# Nanobody edits against an Agromyces stress-response A/B barrel protein

The binder, a nanobody, covered a helical stretch and the neighbouring strands of a stress-response A/B barrel domain-containing protein from Agromyces. This surface mixes charged side chains with nonpolar ones.

Target sequence: MIRHVVLFKLTDPVPGAVPRPFETLRDALEPLATSVPGVLSLRVSADPGTIDRHWHAVLETEHDSWDDLARYQDHPAHRRAVATIDAIVAERAVVDYER

Starting nanobody: QVQLQESGGGLVQAGGSLRLSCAASGSISSIYGMGWYRQAPGKEREFVAAIYDDGDTVYADSVKGRFTISRDNAKNTVYLQMNSLKPEDTAVYYCAVALGGDGFFDYWGQGTQVTVSS

Predicted starting complex, target first:
């Protein structure tokens, strides 16, 4: 089983603008759990935002194999979701591991 | 290690057309994807269009049918043909390049202003 963990720093919200960056991130990523084959689990969560050194959000996915992770990343739905969220992602960090 | 140079922005009347170009240079062995984003004053930056190394394209709903993305792989250049422009298309347009297969854009241009007058 492969765990795919992505941490995000989001851009500062534009005052008054909607949707807010985390909403954009969540709404784009969560549907991938059902629209992409080979995603065993998918979770998007926000940091409470009370500590300046903390990053802002996390995506966690699980896959049966390295091949399933690769197919997930190349899937058209994933491409659309990533393209959408990249507008408001300032930085990302990724760890992939087998468990 | 990658520089992006946008061109083609300007002032145009509603209903008009513009073509944006963006050339990528520097230490590049291959480019997974190229795309365009835009930001208007008081709004979040938003996705416009992307094109990938297999020819696949993705468009934001707000521009589909009016904008066309294309790329010239020999020149590492992406184009955005913008037709039927509306005042709501007024924004700074940014070119972006993805080198890796995860689809995220790693390099961003400085932006070019597009202004659509009514």
């Amino acid at each position: 089983m492969i765990r795919h963990v992505v941490l995000f720093k989001l851009t500062d919200p534009v005052p008054g603008a909607v949707p807010r960056p985390f909403e954009t991130l969540r709404d784009a990523l969560e549907p991938l759990a059902t629209s992409v084959p080979g995603v065993l689990s998918l979770r998007v969560s926000a940091d409470p935002g009370t500590i300046d050194r903390h990053w802002h959000a996390v995506l966690e996915t699980e896959h049966d194999s390295w091949d399933d992770l690769a197919r997930y990343q190349d899937h058209p739905a994933h491409r659309r979701a990533v393209a959408t969220i990249d507008a408001i992602v300032a930085e990302r960090a990724v760890v992939d591991y087998e468990r | 290690q990658v520089q992006l140079q946008e061109s083609g922005g300007g002032l145009v009347q509603a209903g008009g057309s513009l073509r944006l170009s963006c050339a990528a240079s520097g230490s590049i062995s291959s480019i997974y994807g190229m795309g365009w984003y835009r930001q208007a004053p008081g709004k979040e930056r938003e996705f416009v269009a992307a094109i990938y190394d297999d020819g696949d394209t993705v468009y934001a709903d707000s521009v589909k049918g009016r904008f066309t993305i294309s790329r010239d792989n020999a020149k590492n250049t992406v184009y955005l043909q913008m037709n039927s422009l509306k005042p709501e298309d007024t924004a700074v347009y940014y070119c972006a390049v993805a080198l890796g297969g995860d689809g995220f854009f790693d390099y961003w241009g400085q932006g070019t202003q597009v202004t659509v007058s009514s």

All structures and binding outcomes here were computed, and none was measured. Numbering is sequential along each chain and follows no antibody scheme. Target residues are marked as such, and all others are the binder's. Each mutant was made from and compared with the template, the best design at that point.

## 1. Y52R and V58L

In CDR2, Y52 lay against target R79 and V58 against target R80. The predicted consequence was greatly weakened binding. No reliable pose emerged. An arginine beside target R79 could be repelled, though neither edit was tested alone.

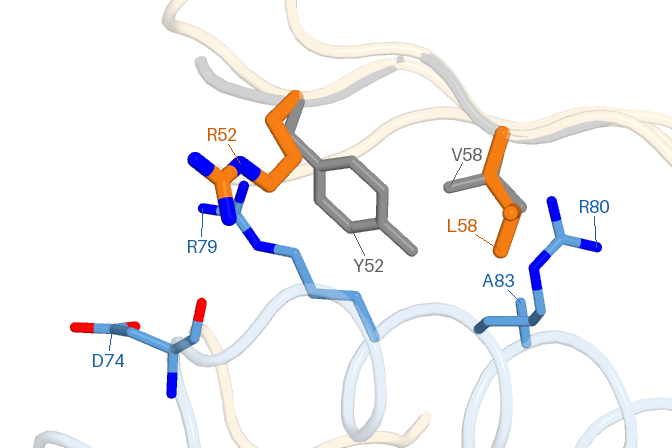
Y52R and V58L laid onto the template's pose near target D74, R79, R80 and A83, with old side chains gray, new ones orange and target residues blue. Only one of the repeated predictions is pictured each time, with dashes for its possible hydrogen bonds; the discussion ignores those that don't recur across predictions.

## 2. Y59E and F104L

CDR2's Y59 had no steady contact, while CDR3's F104 nestled among target F8, V82, I85, D86 and R92. Predicted affinity following these edits turned out lower. E59 and L104 made backbone hydrogen bonds to target R80 and R92 respectively, but L104 missed target F8, and the framework lost contacts with target P21 and A87. Leucine may be too small to fill this patch.

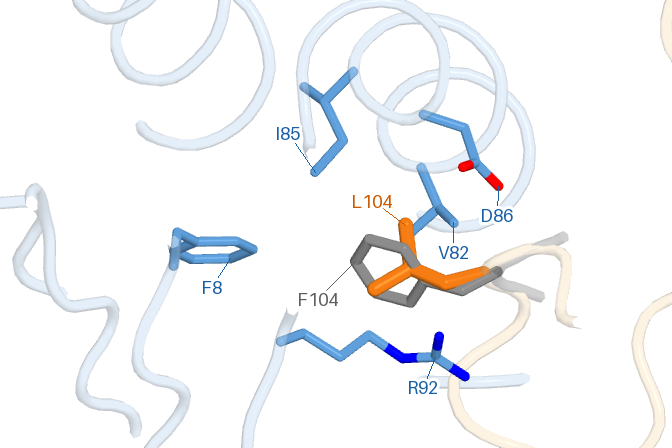
F104L with target F8, V82, I85, D86 and R92.

## 3. Y52T and G101D

Y52 rested on target R79, and G101 in CDR3 grazed target Q73 and D74. The mutant's expected affinity sank far below the template's. Its pose was uncertain. Threonine lacks a ring to lay against arginine, and the new aspartate may have repelled target D74.

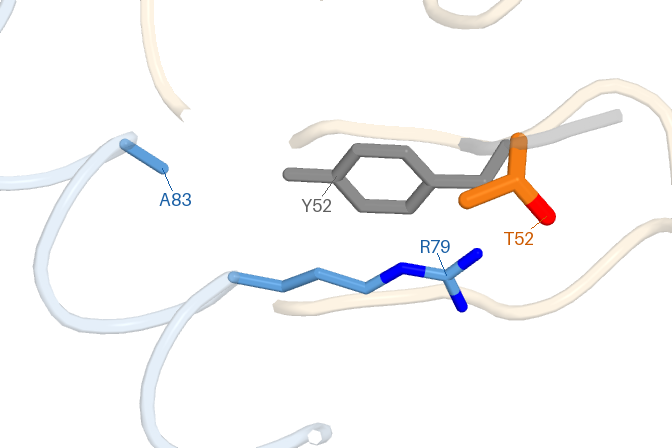
Y52T laid onto the template's pose, with target R79 and A83.

## 4. D102W and D106Q

Both CDR3 aspartates formed salt bridges with target R92. The computed consequence of replacing them was much weaker binding. The nanobody could not be placed with confidence. Leaving target R92 without either acid was a plausible cause, as was the bulk of tryptophan.

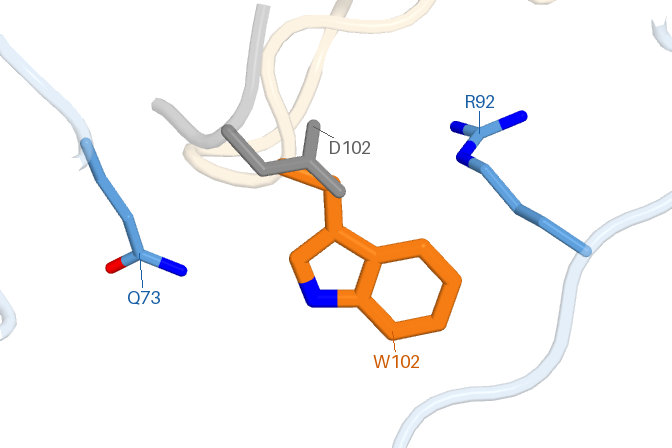
D102W with target Q73 and R92.

## 5. Y59S and F104L

Y59 had no regular partner, and F104 occupied the patch around target F8, V82 and I85. Modelled affinity came out lower. S59 found no partner either, L104 again fell short of target F8, and framework contacts with target P21 and A87 were lost. Similar results with different residues at 59 suggested that F104L was responsible.

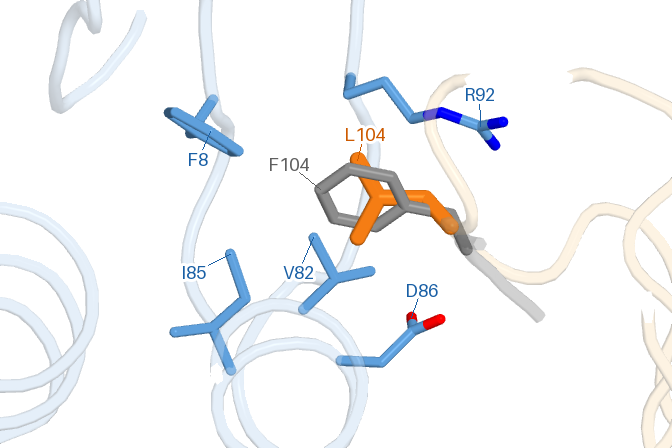
F104L beside target F8, V82, I85, D86 and R92.

## 6. D56L and F104L

CDR2's D56 formed a salt bridge with target R79, while F104 covered the nonpolar patch. This mutant's predicted affinity fell far below the template's. L56 touched target P76 and R79 without pairing charges, and L104 kept only target R92. D106 lost its bridge to target R92, although framework D61 gained one to target R80. The steeper fall than in earlier F104L mutants suggested that the acid at 56 mattered.

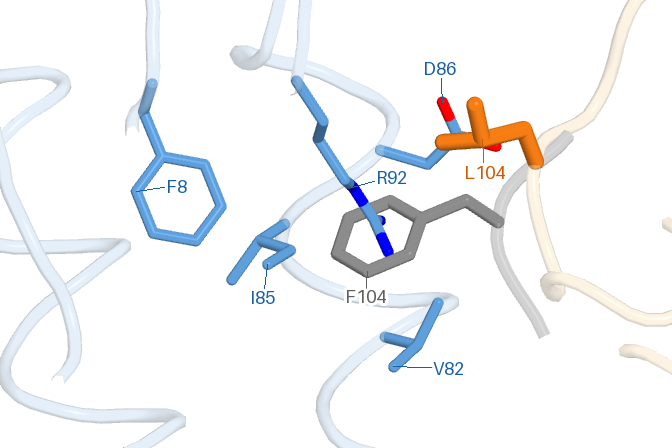
F104L shown with target F8, V82, I85, D86 and R92.

## 7. Y52R and F105Y

Y52 leaned on target R79, and CDR3's F105 lay against target D86, also hydrogen bonding to it through the backbone. The modelled consequence was sharply weakened binding, with no dependable pose. Repulsion between R52 and target R79 would again fit, but the hydroxyl added at 105 could also have contributed.

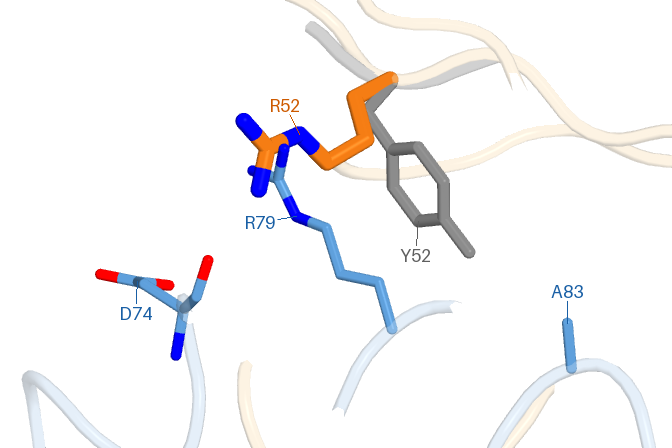
Y52R laid onto the template's pose, with target D74, R79 and A83.

## 8. D54N and D56E

Both CDR2 aspartates were salt-bridged to target R79. Predicted affinity following the edits turned out higher, and this mutant became the template. N54 only brushed target R79, while E56 kept its bridge. D61 gained a bridge to target R80, although the like-charged K64 also came close to that arginine. The longer glutamate may have let the loop settle more favorably, but neither edit was isolated.

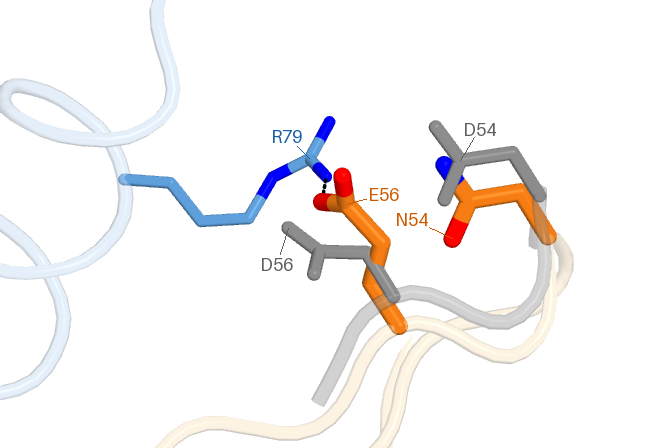
D56E and D54N with target R79.

## 9. N54Y and F104P

In the new template, N54 skimmed target R79, and F104 contacted target V82, I85, D86, V89 and R92. The mutant's expected affinity dropped far below the template's. No trustworthy pose was found. Proline removes the aromatic ring and constrains the backbone, which may have distorted CDR3; the tyrosine's share was unknown.

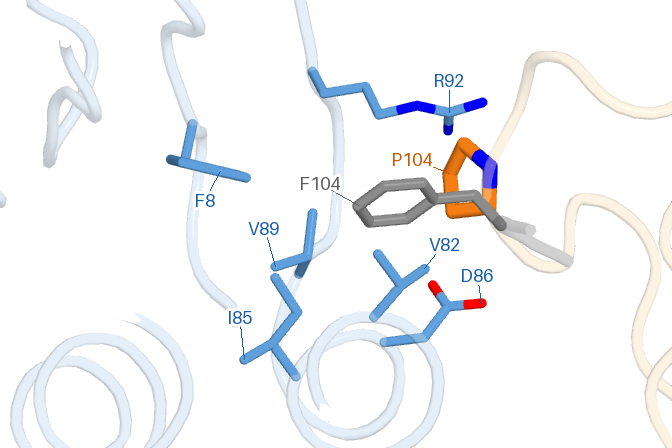
F104P laid onto the template's pose, with target F8, V82, I85, D86, V89 and R92.

## 10. N54D and G101R

N54 made only slight contact with target R79, and G101 had no steady partner. The predicted consequence was strengthened binding, and both edits were carried forward. The restored D54 bridged to target R79 again. R101 lay along target A70, Q73 and D74, forming a salt bridge with the last. CDR1's Y32 gained hydrogen bonds to target Q73 and D74, while framework contacts with target P13, V14 and A87 were lost. Either new charge pair could explain the gain.

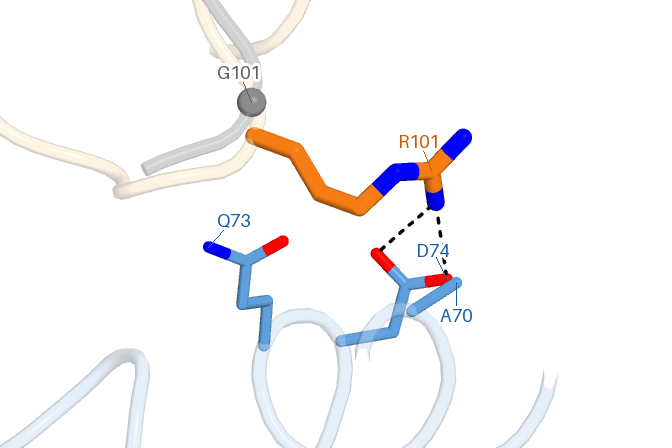
G101R with target A70, Q73 and D74, the old binder laid onto the new pose.

## 11. F104H and F105Y

F104 sat among target F8, V82, I85, D86, V89 and R92, and F105 held target D86. Computed affinity after the edits proved much lower. H104 retained only target R92, Y105 had no stable contact, and framework Y37 lost its hydrogen bond to the backbone of target A83. The smaller, more polar histidine probably suited the nonpolar patch poorly, though F105Y may have added to the loss.

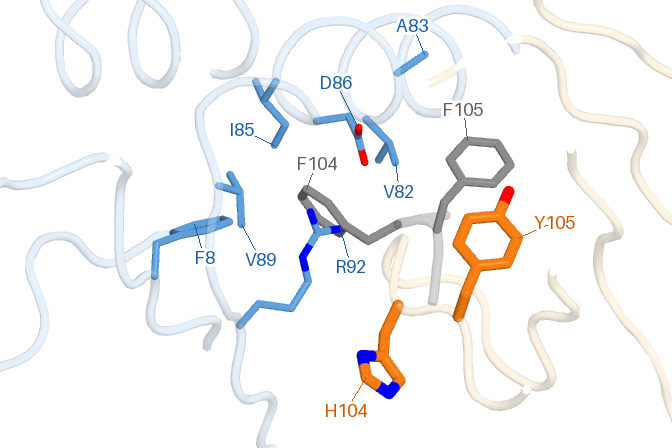
F104H and F105Y with target F8, V82, A83, I85, D86, V89 and R92.

## 12. Y52E and F104Y

Y52 pressed against target R79, and F104 filled the nonpolar patch. The mutant's predicted affinity sank far below the template's, and its pose was unresolved. Burying a hydroxyl at 104 may have been costly, and glutamate may have been a poor substitute for the ring at 52 despite its complementary charge.

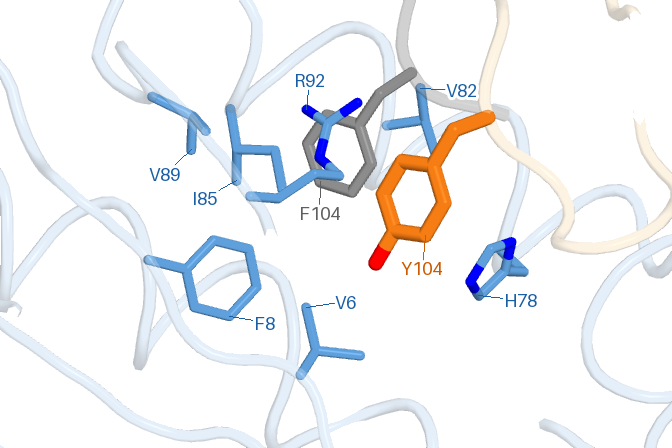
F104Y with target V6, F8, H78, V82, I85, V89 and R92.

## 13. R101L and G103W

R101 contacted target A70, Q73 and D74, while nearby G103 just reached target V82. The computed consequence was roughly preserved binding, and the template was kept. Neither new side chain made steady contact. The pose shifted, trading Y32's hydrogen bonds to target Q73 and D74 for framework contacts with target P13, V14 and A87. These may have offset the loss of the arginine.

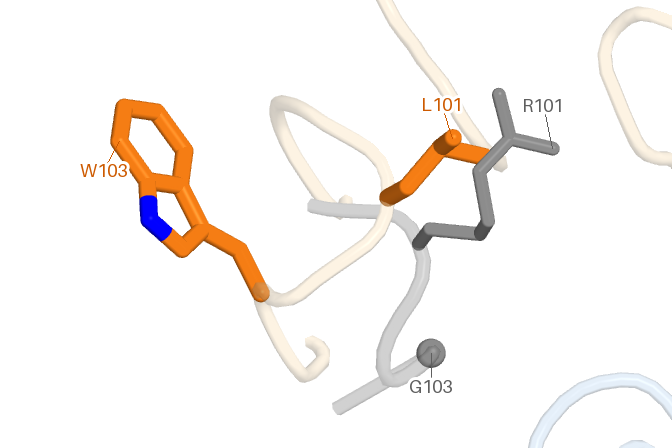
R101L and G103W, the old binder laid onto the new pose, with no target residue close enough to draw.

## 14. R101Y and F104K

R101 paired with target D74, and F104 spanned the patch from target F8 to R92. Modelled affinity following these edits turned out far lower. There was no reliable pose to inspect. Lysine would bring a positive charge among nonpolar residues and near target R92, a likely penalty whatever R101Y contributed.

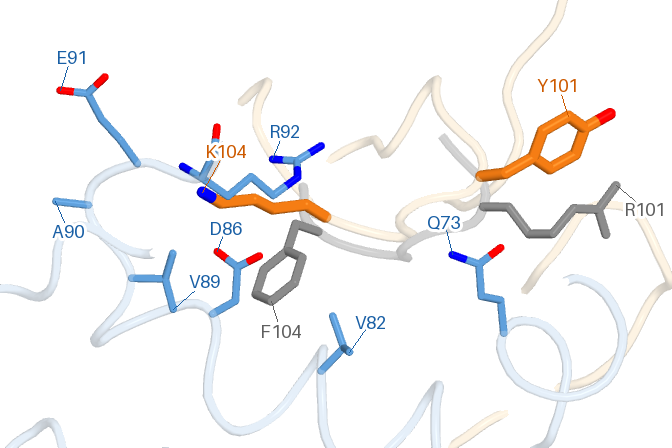
F104K and R101Y laid onto the template's pose, with target Q73, V82, D86, V89, A90, E91 and R92.

## 15. D54S and E56V

Both acids bridged to target R79, and E56 also touched target P76. This mutant's expected affinity fell far below the template's. The binding position was left in doubt. Removing both acids presumably deprived target R79 of its countercharge.

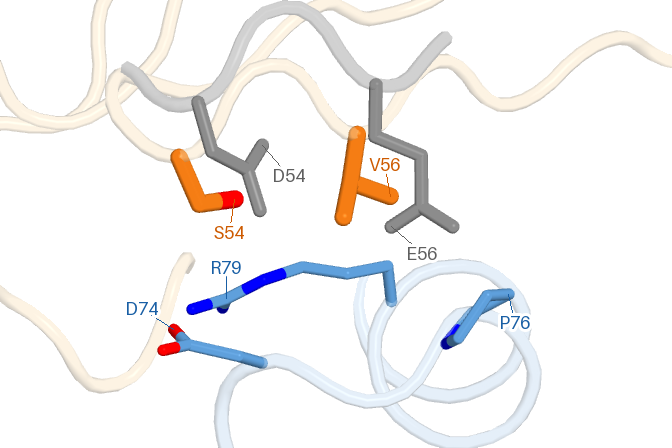
E56V and D54S with target D74, P76 and R79.

## 16. Y59W and R101Y

In this template, Y59 made a backbone hydrogen bond to target R80, and R101 lay across target A70, Q73 and D74. The predicted consequence was weakened binding. W59 kept the backbone bond, but Y101 merely grazed target Q73. The lost salt bridge to target D74 may have been less well compensated than in mutant 13, though an effect of W59 was not excluded.

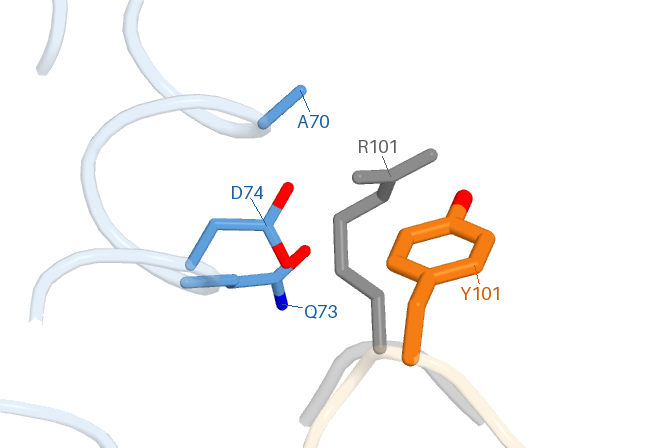
R101Y with target A70, Q73 and D74.

## 17. R101K and F105Y

R101 bridged to target D74, and F105 engaged target D86. Predicted affinity afterwards turned out much lower. K101 kept the bridge but lost target A70, Y105 kept its contacts, and D102 lay less closely against target R92. These small changes did not explain so large a drop. F105Y was a suspect, having also appeared in mutants 7 and 11.

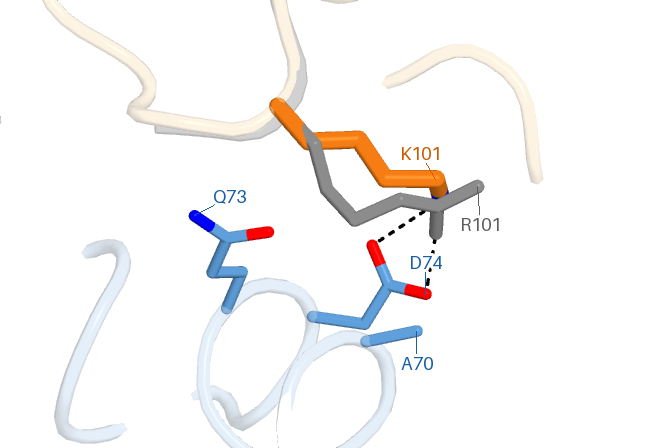
R101K with target A70, Q73 and D74.

## 18. E56D and V58I

E56 touched target P76 and paired with target R79, while V58 rested on target R80. The mutant's computed affinity stayed about level with the template's, and the edits were not kept. D56 held the bridge but lost target P76, and I58 reached both target R79 and R80. Charge at 56 seemed to matter more than length, although the two edits may have offset each other.

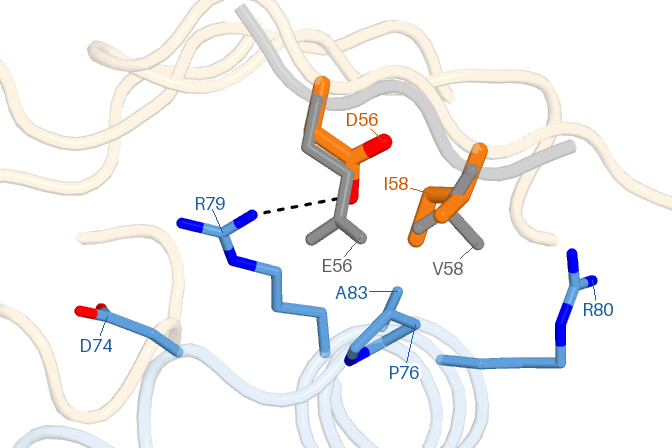
V58I and E56D with target D74, P76, R79, R80 and A83.

## 19. D54T and D102A

D54 formed a salt bridge with target R79, and D102 with target R92. The modelled consequence was essentially preserved binding, and the template stayed. T54 had no steady contact, and A102 only brushed target V82. The pose shifted, adding framework contacts with target P13, A83 and A87 while Y32 lost hydrogen bonds. E56 and D106 remained available to the two arginines, which may explain the tolerance.

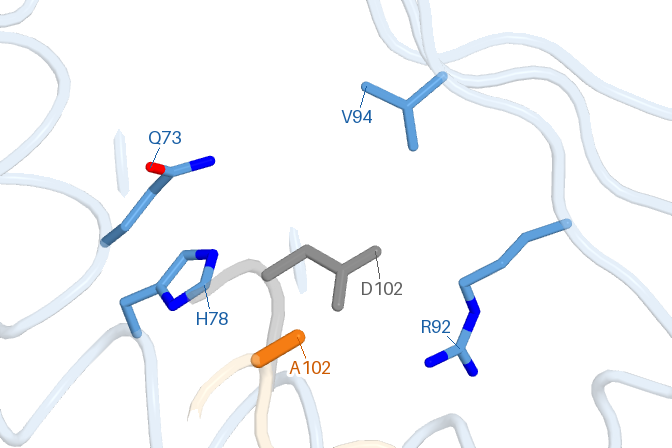
D102A with target Q73, H78, R92 and V94.

## The best design

Mutant 10 was best overall, differing from the start by D56E and G101R. It was predicted to bind far better than the starting nanobody, with a confidently modelled interface.

Final sequence: QVQLQESGGGLVQAGGSLRLSCAASGSISSIYGMGWYRQAPGKEREFVAAIYDDGETVYADSVKGRFTISRDNAKNTVYLQMNSLKPEDTAVYYCAVALGRDGFFDYWGQGTQVTVSS

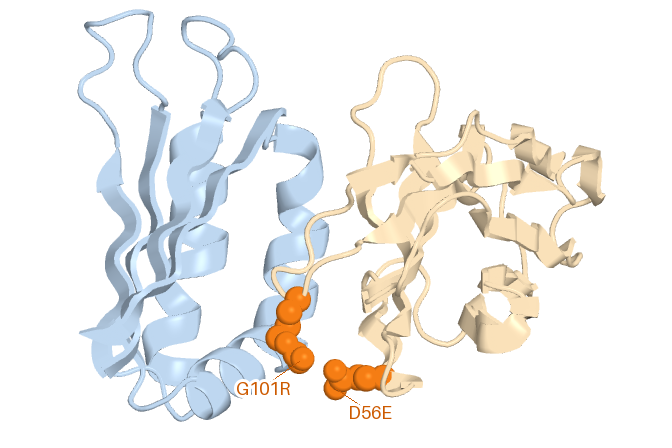
The final complex, with the target pale blue, the binder pale orange and the side chains changed by D56E and G101R as orange spheres.

## What this target wants from a binder

Because edits came in pairs, these preferences are inferred. The predictions favored phenylalanine at 104, on the nonpolar patch of target F8, V82, I85 and V89, and at 105, beside target D86. Around target R79 they favored tyrosine at 52 and an acid at 56. Target R92 appeared to need an acidic partner too, supplied by D106 and D102. Arginine at 101 suited target D74, although a shifted pose did about as well without it. Y32 and Y37 added hydrogen bonds but were never varied.

The predictions tolerated losing the acids at 54 and 102 while those at 56 and 106 remained. They disfavored every mutant that replaced Y52 or F104, carried F105Y, put a nonpolar residue at 56, or removed both acids facing either target R79 or target R92.